The target was a LysR family transcriptional regulator from Bacillales, possibly just one domain of it.

Target sequence: MELRHLESFKVVCEQLHFTKAAELLNIAQPTLSQQIKALEDGIGTPLFDRMGKRIAITEAGHILYEQCIQIFRNLDYAHDAINDLRTMQRGKLVLGVLPCDLDELLTPVMIEFYQEFPNIFSGSIEK

Starting nanobody, numbered sequentially along the chain: EVQLVESGGGLVQAGGSLRLSCVASGITLRGALMAWYRQPPGNERDWVATIKDDYATYADSVKGRFTVSRDNAKNTLYLQMNSLEPEDTATYYCWDMRRDIWGQGTLVTVSS

Predicted structure:
Amino acid sequence: MELRHLESFKVVCEQLHFTKAAELLNIAQPTLSQQIKALEDGIGTPLFDRMGKRIAITEAGHILYEQCIQIFRNLDYAHDAINDLRTMQRGKLVLGVLPCDLDELLTPVMIEFYQEFPNIFSGSIEK
Amino acid sequence: EVQLVESGGGLVQAGGSLRLSCVASGITLRGALMAWYRQPPGNERDWVATIKDDYATYADSVKGRFTVSRDNAKNTLYLQMNSLEPEDTATYYCWDMRRDIWGQGTLVTVSS
Repeated sequence: MELRHLESFKVVCEQLHFTKAAELLNIAQPTLSQQIKALEDGIGTPLFDRMGKRIAITEAGHILYEQCIQIFRNLDYAHDAINDLRTMQRGKLVLGVLPCDLDELLTPVMIEFYQEFPNIFSGSIEK
Repeated sequence: EVQLVESGGGLVQAGGSLRLSCVASGITLRGALMAWYRQPPGNERDWVATIKDDYATYADSVKGRFTVSRDNAKNTLYLQMNSLEPEDTATYYCWDMRRDIWGQGTLVTVSS
């Protein structure tokens, strides 16, 4: 399960139209369809019902969508919390445990953090 | 200010009916992707129904008993609940899914 696929899923839920969602995501519609299919295959159940010209969100799709809202909100929170460390560059820092996948989320933020505060107290990041 | 306000909850006997209302202010419900959710006491909230335009879908547990509708002139979303069972006891919320705006909820209690 990749964040890129979850973002695509979220936009499809909000548009209920694959072509329109692909336009908003700035990707080709076949690429979007492949991302949604990969997500459905990984979970093992359909996230959308395709009823002729209409698209509906399945019960599983509603469960995932509610979690997607929380996941992206937590990413925004983590980004904001780390940016606030710039105003605390001489203070003790405690990085919270992220409520989601740390491998894909921390690396870009930590790179930006180290570029901005090379001399900050490292005690807040002890292994 | 954008608000969703639910009403119409109360105490009802099993087999009875209630109609819930969700009045929107600060936004228009026309064309909005809206849902009803419910949170039973001490449990996680569950999806009940979703509507966009004239098209509505329902959780299996409420199909045939619940109907969602929208009155664009009154900017109001409705949930008609028939053949109520004690398992339908919950706080019911309306949700503007795209804007991520929840109402405060209205309590429905179904006695046996």

Every structure and binding effect here was computed, and each would still need testing at the bench.

## Design 1: L33A

L33A, in the binder's CDR1, was predicted to disfavor binding. Leu33 had only grazed the target's Cys13, Glu14 and Leu16, yet with alanine there, no reliable complex emerged. Such faint contacts hardly explained the loss, though leucine's bulk may have helped shape the binding surface. The starting sequence remained our template.

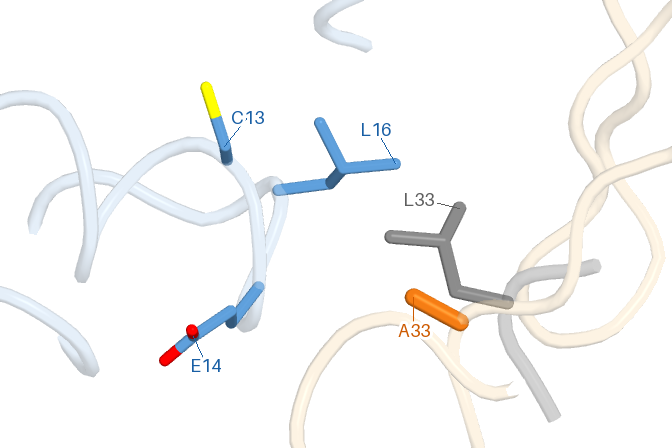
L33A beside target Cys13, Glu14 and Leu16, with the old side chain in gray, the new one in orange and target residues in blue. Here and below, any dashes link polar atoms that lie close in one sampled model; only those that persist from model to model count as bonds in the text.

## Design 2: W95M+R98H

W95M+R98H, both in CDR3, probably left the binder holding the target less tightly. Trp95 had rested against the target's Tyr65, and Arg98 against its Glu14. Exchanging a broad ring for a flexible chain, and a long cation for a shorter ring, left the binder without a dependable pose. We could not divide the blame, and neither substitution was kept.

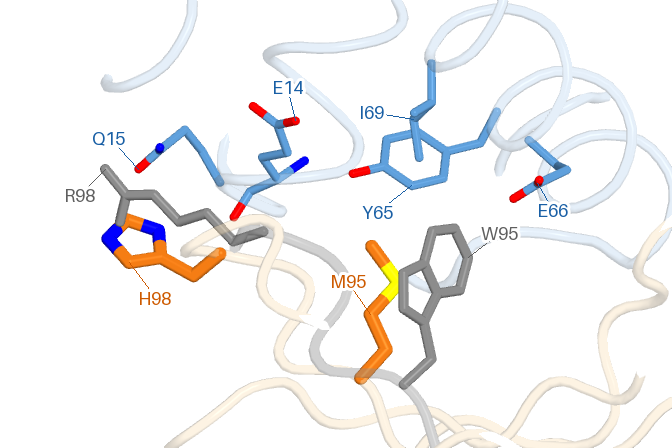
W95M+R98H with target Glu14, Gln15, Tyr65, Glu66 and Ile69.

## Design 3: K52N

The K52N variant showed greatly improved predicted binding. At this CDR2 position, asparagine lay against the target's Leu16, just as lysine had. The new contacts appeared elsewhere: the binder's Tyr55 made a hydrogen bond to the backbone of target Ile55, and its Arg98 made one to the backbone of target Glu14. Removing a long, charged side chain from beside a hydrophobic residue may have let the surfaces settle together. This became the template.

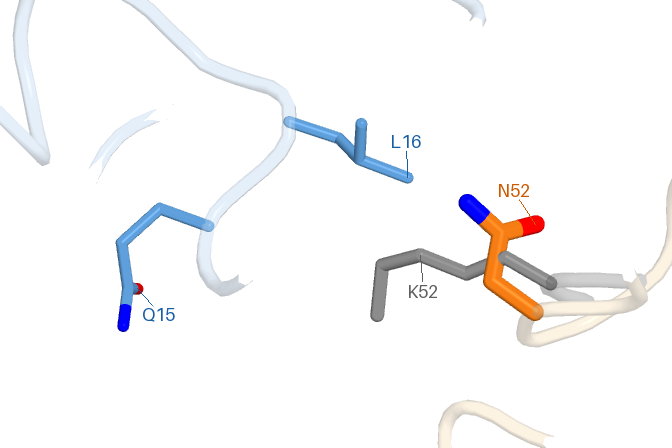
K52N next to target Gln15 and Leu16.

## Design 4: T28S+Y55L

With T28S+Y55L, the modelled interface was likely better than the template's. Position 28, in CDR1, made no lasting contact as either threonine or serine. In CDR2, Leu55 gave up tyrosine's hydrogen bond but packed against the target's Met51 as well as Arg54, suitable company for an aliphatic side chain.

Elsewhere, the binder's Asp54 gained a salt bridge to target Arg54, and its Thr50 and Met97 came to rest on target His62. The contacts pointed toward position 55, but neither substitution was tested alone. Both were carried forward.

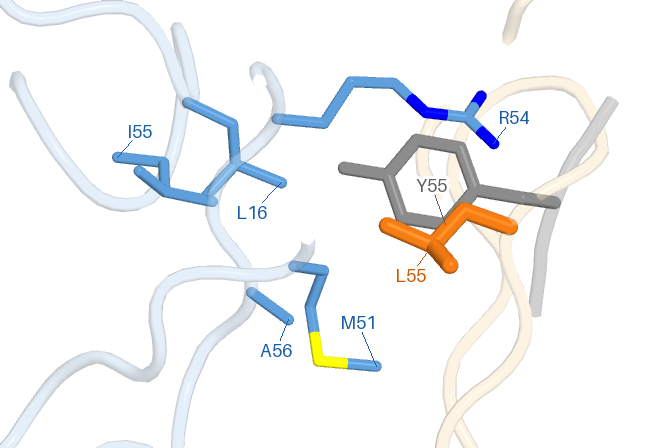
Y55L among target Leu16, Met51, Arg54, Ile55 and Ala56.

## Design 5: A59W+W95V

A59W+W95V strongly disfavored binding in the prediction. Ala59, in CDR2, had just brushed the target's Glu59, while Trp95 by then covered target Tyr65 and Ile69. The variant could not be placed with confidence. Tryptophan might have crowded the first site, or valine might have been too short to reach anything at the second. The template stood.

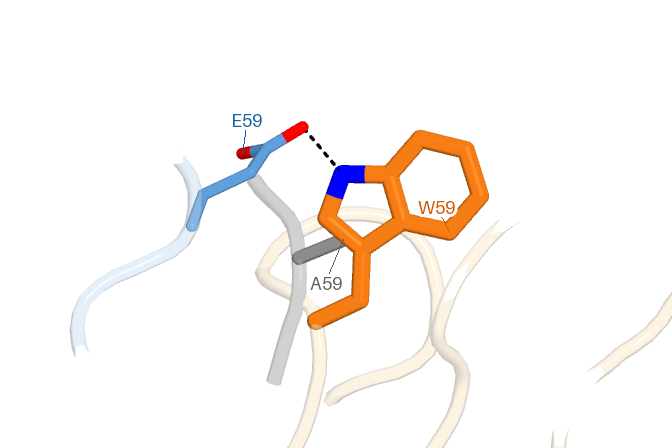
A59W near target Glu59.

## Design 6: D53S+L55H

In all likelihood, D53S+L55H left the modelled binder far more loosely attached. In CDR2, Asp53 had made glancing contact with the target's Arg54, and serine made no persistent contact at all. His55 still leaned on Arg54 but lost leucine's packing with target Met51. The pair thus removed both a negative charge near an arginine and a hydrophobic contact, and either could have mattered. We kept the template.

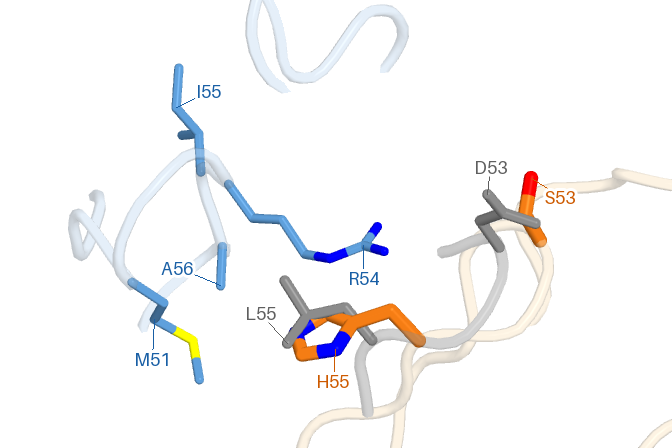
D53S+L55H with target Met51, Arg54, Ile55 and Ala56.

## Design 7: W95K+D100Q

The W95K+D100Q variant showed improved computed binding, and here CDR3 traded partners. Lys95 abandoned tryptophan's packing on target Tyr65 and Ile69 and formed a salt bridge with target Glu66. Gln100 lost aspartate's salt bridge to target Arg73, but hydrogen-bonded to Tyr65 and lay against Ile69.

In the binder's framework, Arg45 let go of Glu66, while Tyr37 gained a hydrogen bond and packing there. The substitutions may have complemented each other, with glutamine tending the residues that tryptophan had left. Together they gave us a new template.

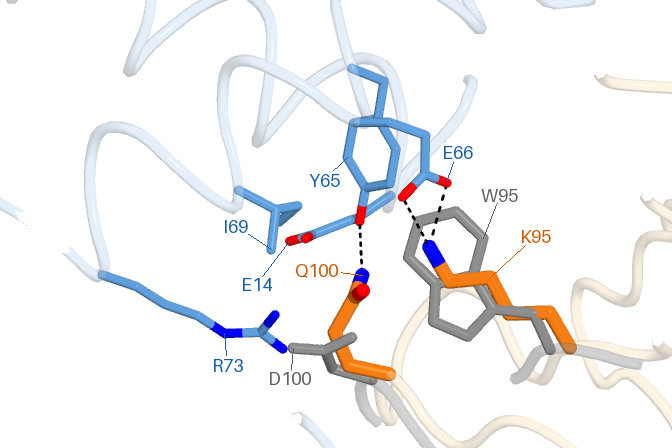
W95K+D100Q with target Glu14, Tyr65, Glu66, Ile69 and Arg73.

## Design 8: N52W+R98N

For N52W+R98N, the predicted interface was likely much worse than the template's. Asn52 had sat against target Leu16, and Arg98 had both packed on target Glu14 and bonded to its backbone. No convincing arrangement was found for the variant. Tryptophan may have been too large at 52, or asparagine too short at 98, and both were dropped.

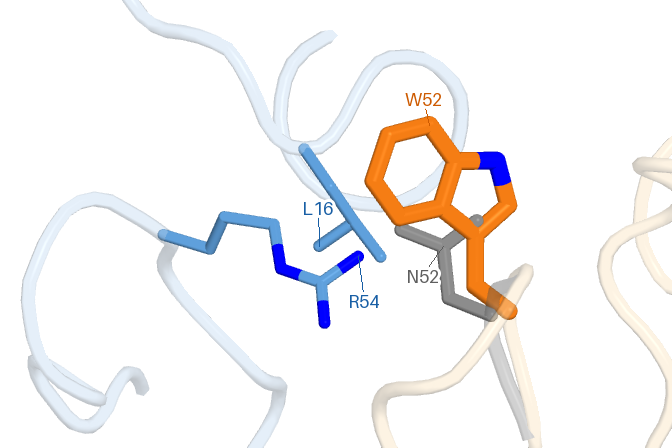
N52W laid onto the earlier design's pose, beside target Leu16 and Arg54.

## Design 9: R98G

R98G, on its own, was computed to disfavor binding heavily. Arginine's packing and backbone hydrogen bond at target Glu14 both vanished, and glycine made no stable contact in their place. Glycine may also have made CDR3 floppier. This single substitution suggested that Arg98 was an anchor, and it stayed in the template.

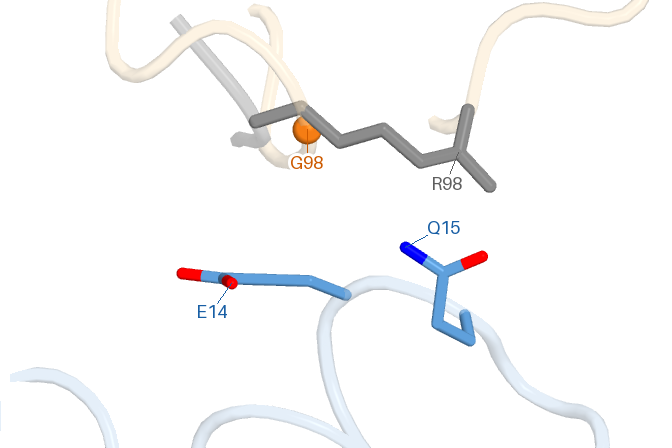
R98G opposite target Glu14 and Gln15.

## Design 10: D53F+A59G

D53F+A59G probably left the binder with a much weaker predicted grip. These CDR2 residues had only skimmed the target, Asp53 at Arg54 and Ala59 at Glu59, yet the variant had no trustworthy pose. The old contacts offered little explanation. Replacing a charge with a bulky ring, or loosening the backbone with glycine, might have disturbed the loop. Neither was retained.

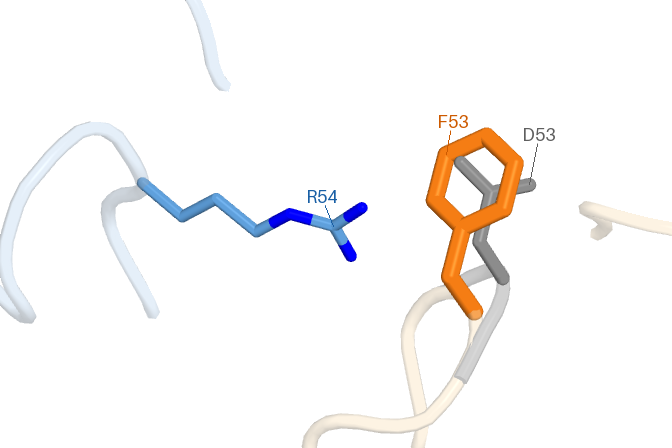
D53F near target Arg54.

## Design 11: T50I

The T50I variant showed sharply reduced binding in the prediction. Thr50, in CDR2, had packed against the target's His62 and hydrogen-bonded to it. With isoleucine, the complex could no longer be modelled reliably. Isoleucine is branched like threonine, but it is larger and has no hydroxyl, so this site seemed to need a small polar partner for the histidine. Threonine stayed.

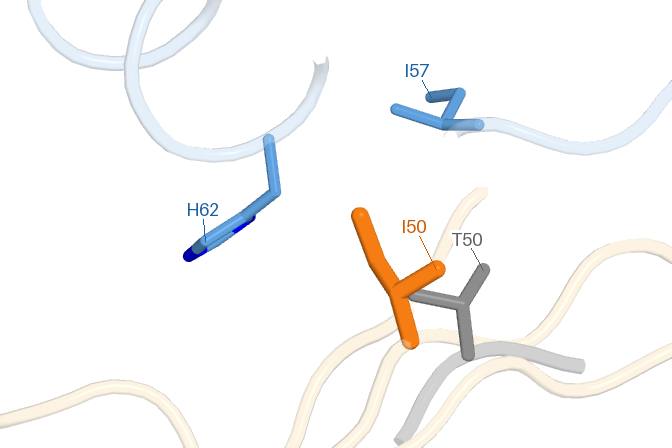
T50I with target Ile57 and His62.

## Design 12: L55M+R98M

The computed interface of L55M+R98M likely fell far short of the template's. Met55 preserved leucine's contacts with target Met51 and Arg54, and even added Ala56. Met98 still lay along target Glu14, but could not supply arginine's hydrogen bond to the backbone. That lost bond and charge were plausible causes, although the pairing prevented a firm verdict. Wider contact at 55 did not rescue the design, and we set it aside.

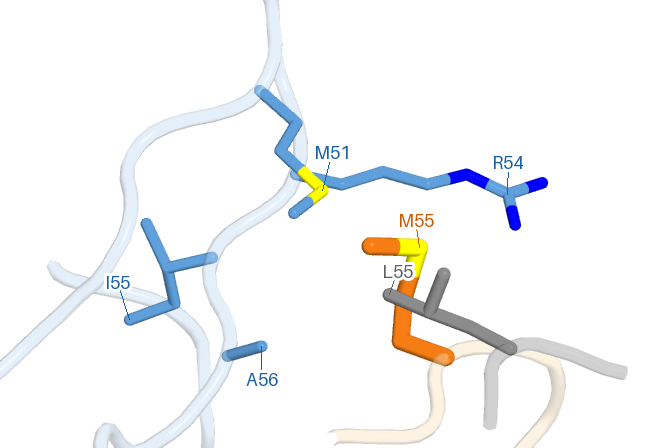
L55M among target Met51, Arg54, Ile55 and Ala56.

## Design 13: D54A

D54A, in CDR2, was predicted to work strongly against binding. The binder's Asp54 had formed a salt bridge with the target's Arg54, and once its carboxylate was gone, the binder's position became uncertain. With nothing else changed, the natural inference was that this charge pair helped hold the loop on the target. The template kept its aspartate.

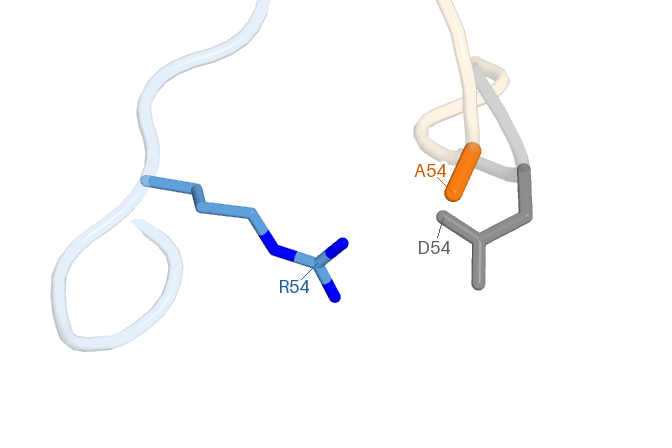
D54A facing target Arg54.

## Design 14: L33F+L55R

L33F+L55R probably made the modelled binding much less tight. In the template, Leu33 packed against target Leu16, and Leu55 against target Met51 and Arg54. The variant yielded no credible complex. Phenylalanine may have fitted poorly at 33, while arginine at 55 would have brought a positive charge up to the target's own arginine. Both leucines remained.

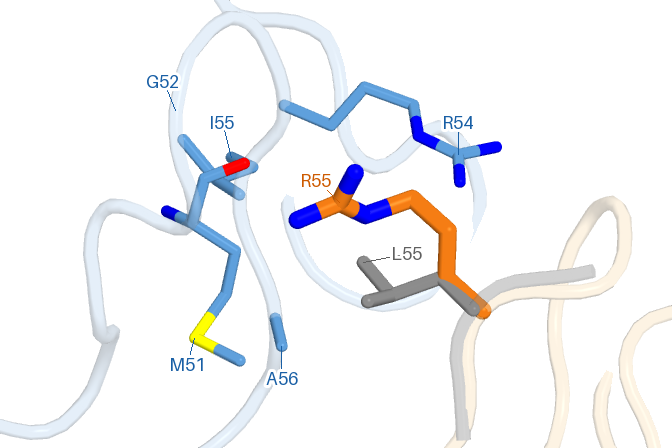
L55R laid onto the earlier design's pose, with target Met51, Gly52, Arg54, Ile55 and Ala56.

## Design 15: N52A

The N52A variant showed essentially unchanged predicted binding. Where asparagine had packed on target Leu16, alanine made only light contact with Leu16 and Arg54, and the binder's Leu33 lost its own packing on Leu16. Evidently the amide was dispensable, which suggested that K52N had helped mainly by removing lysine's length or charge. With no clear gain, the template was unchanged.

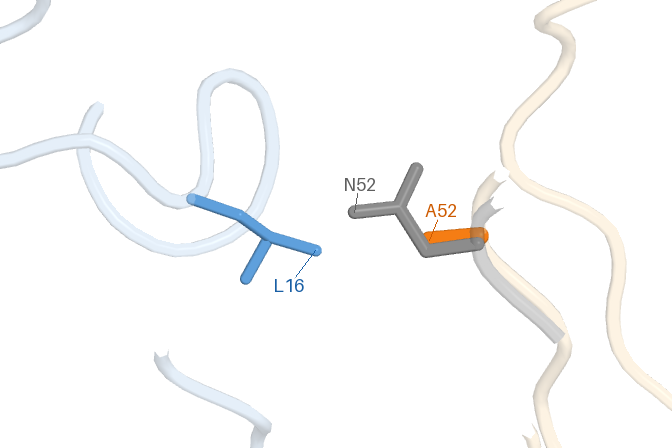
N52A beside target Leu16.

## Design 16: R98H

With R98H alone, the predicted interface was likely worse than the template's. Histidine kept the packing against target Glu14 but lost the hydrogen bond to its backbone. The setback was smaller than with glycine, consistent with packing supplying part of arginine's value, and its reach, charge and hydrogen bond the rest. Arginine was retained.

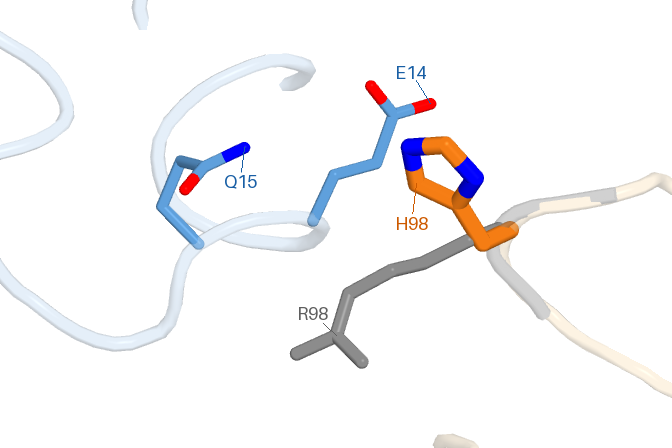
R98H against target Glu14 and Gln15.

## What the predictions favored

The best binder was design 7, carrying T28S+K52N+Y55L+W95K+D100Q. It had a confidently modelled interface and was predicted to bind far better than the starting nanobody.

Final sequence: EVQLVESGGGLVQAGGSLRLSCVASGISLRGALMAWYRQPPGNERDWVATINDDLATYADSVKGRFTVSRDNAKNTLYLQMNSLEPEDTATYYCKDMRRQIWGQGTLVTVSS

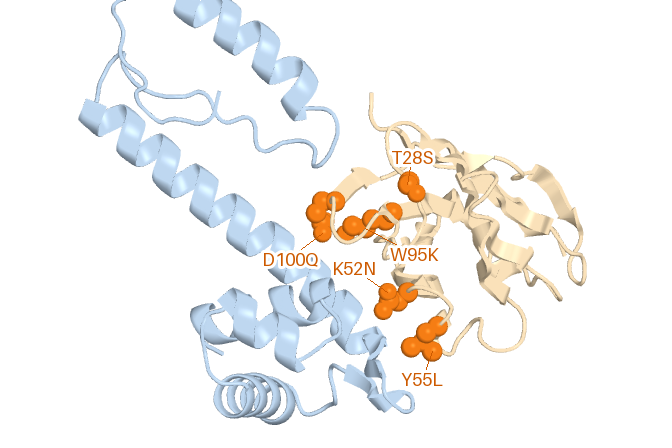
The whole final complex, with the target in pale blue, the binder in pale orange and the side chains that differ from the start as orange spheres.

So what did this target want? Single substitutions gave the clearest answers. The predictions favored a small hydroxyl side chain at binder position 50 for target His62, an acid at 54 for target Arg54, and arginine at 98 to reach the backbone of target Glu14. Near target Leu16, they preferred leucine to alanine at 33, and a compact, uncharged residue at 52, where asparagine and alanine served about equally.

Paired substitutions supported leucine at 55, against target Met51 and Arg54. They also favored lysine at 95 together with glutamine at 100, engaging target Glu66, Tyr65 and Ile69. The binder's Tyr37, Trp47, Asp60 and Met97 completed the modelled interface but were never varied.

The predictions argued against restoring lysine at 52, putting isoleucine at 50, removing the acid at 54 or shortening the arginine at 98. More tentatively, since these came only in pairs, they discouraged large aromatics at 33, 52, 53 and 59, and a positive charge at 55 beside the target's arginine.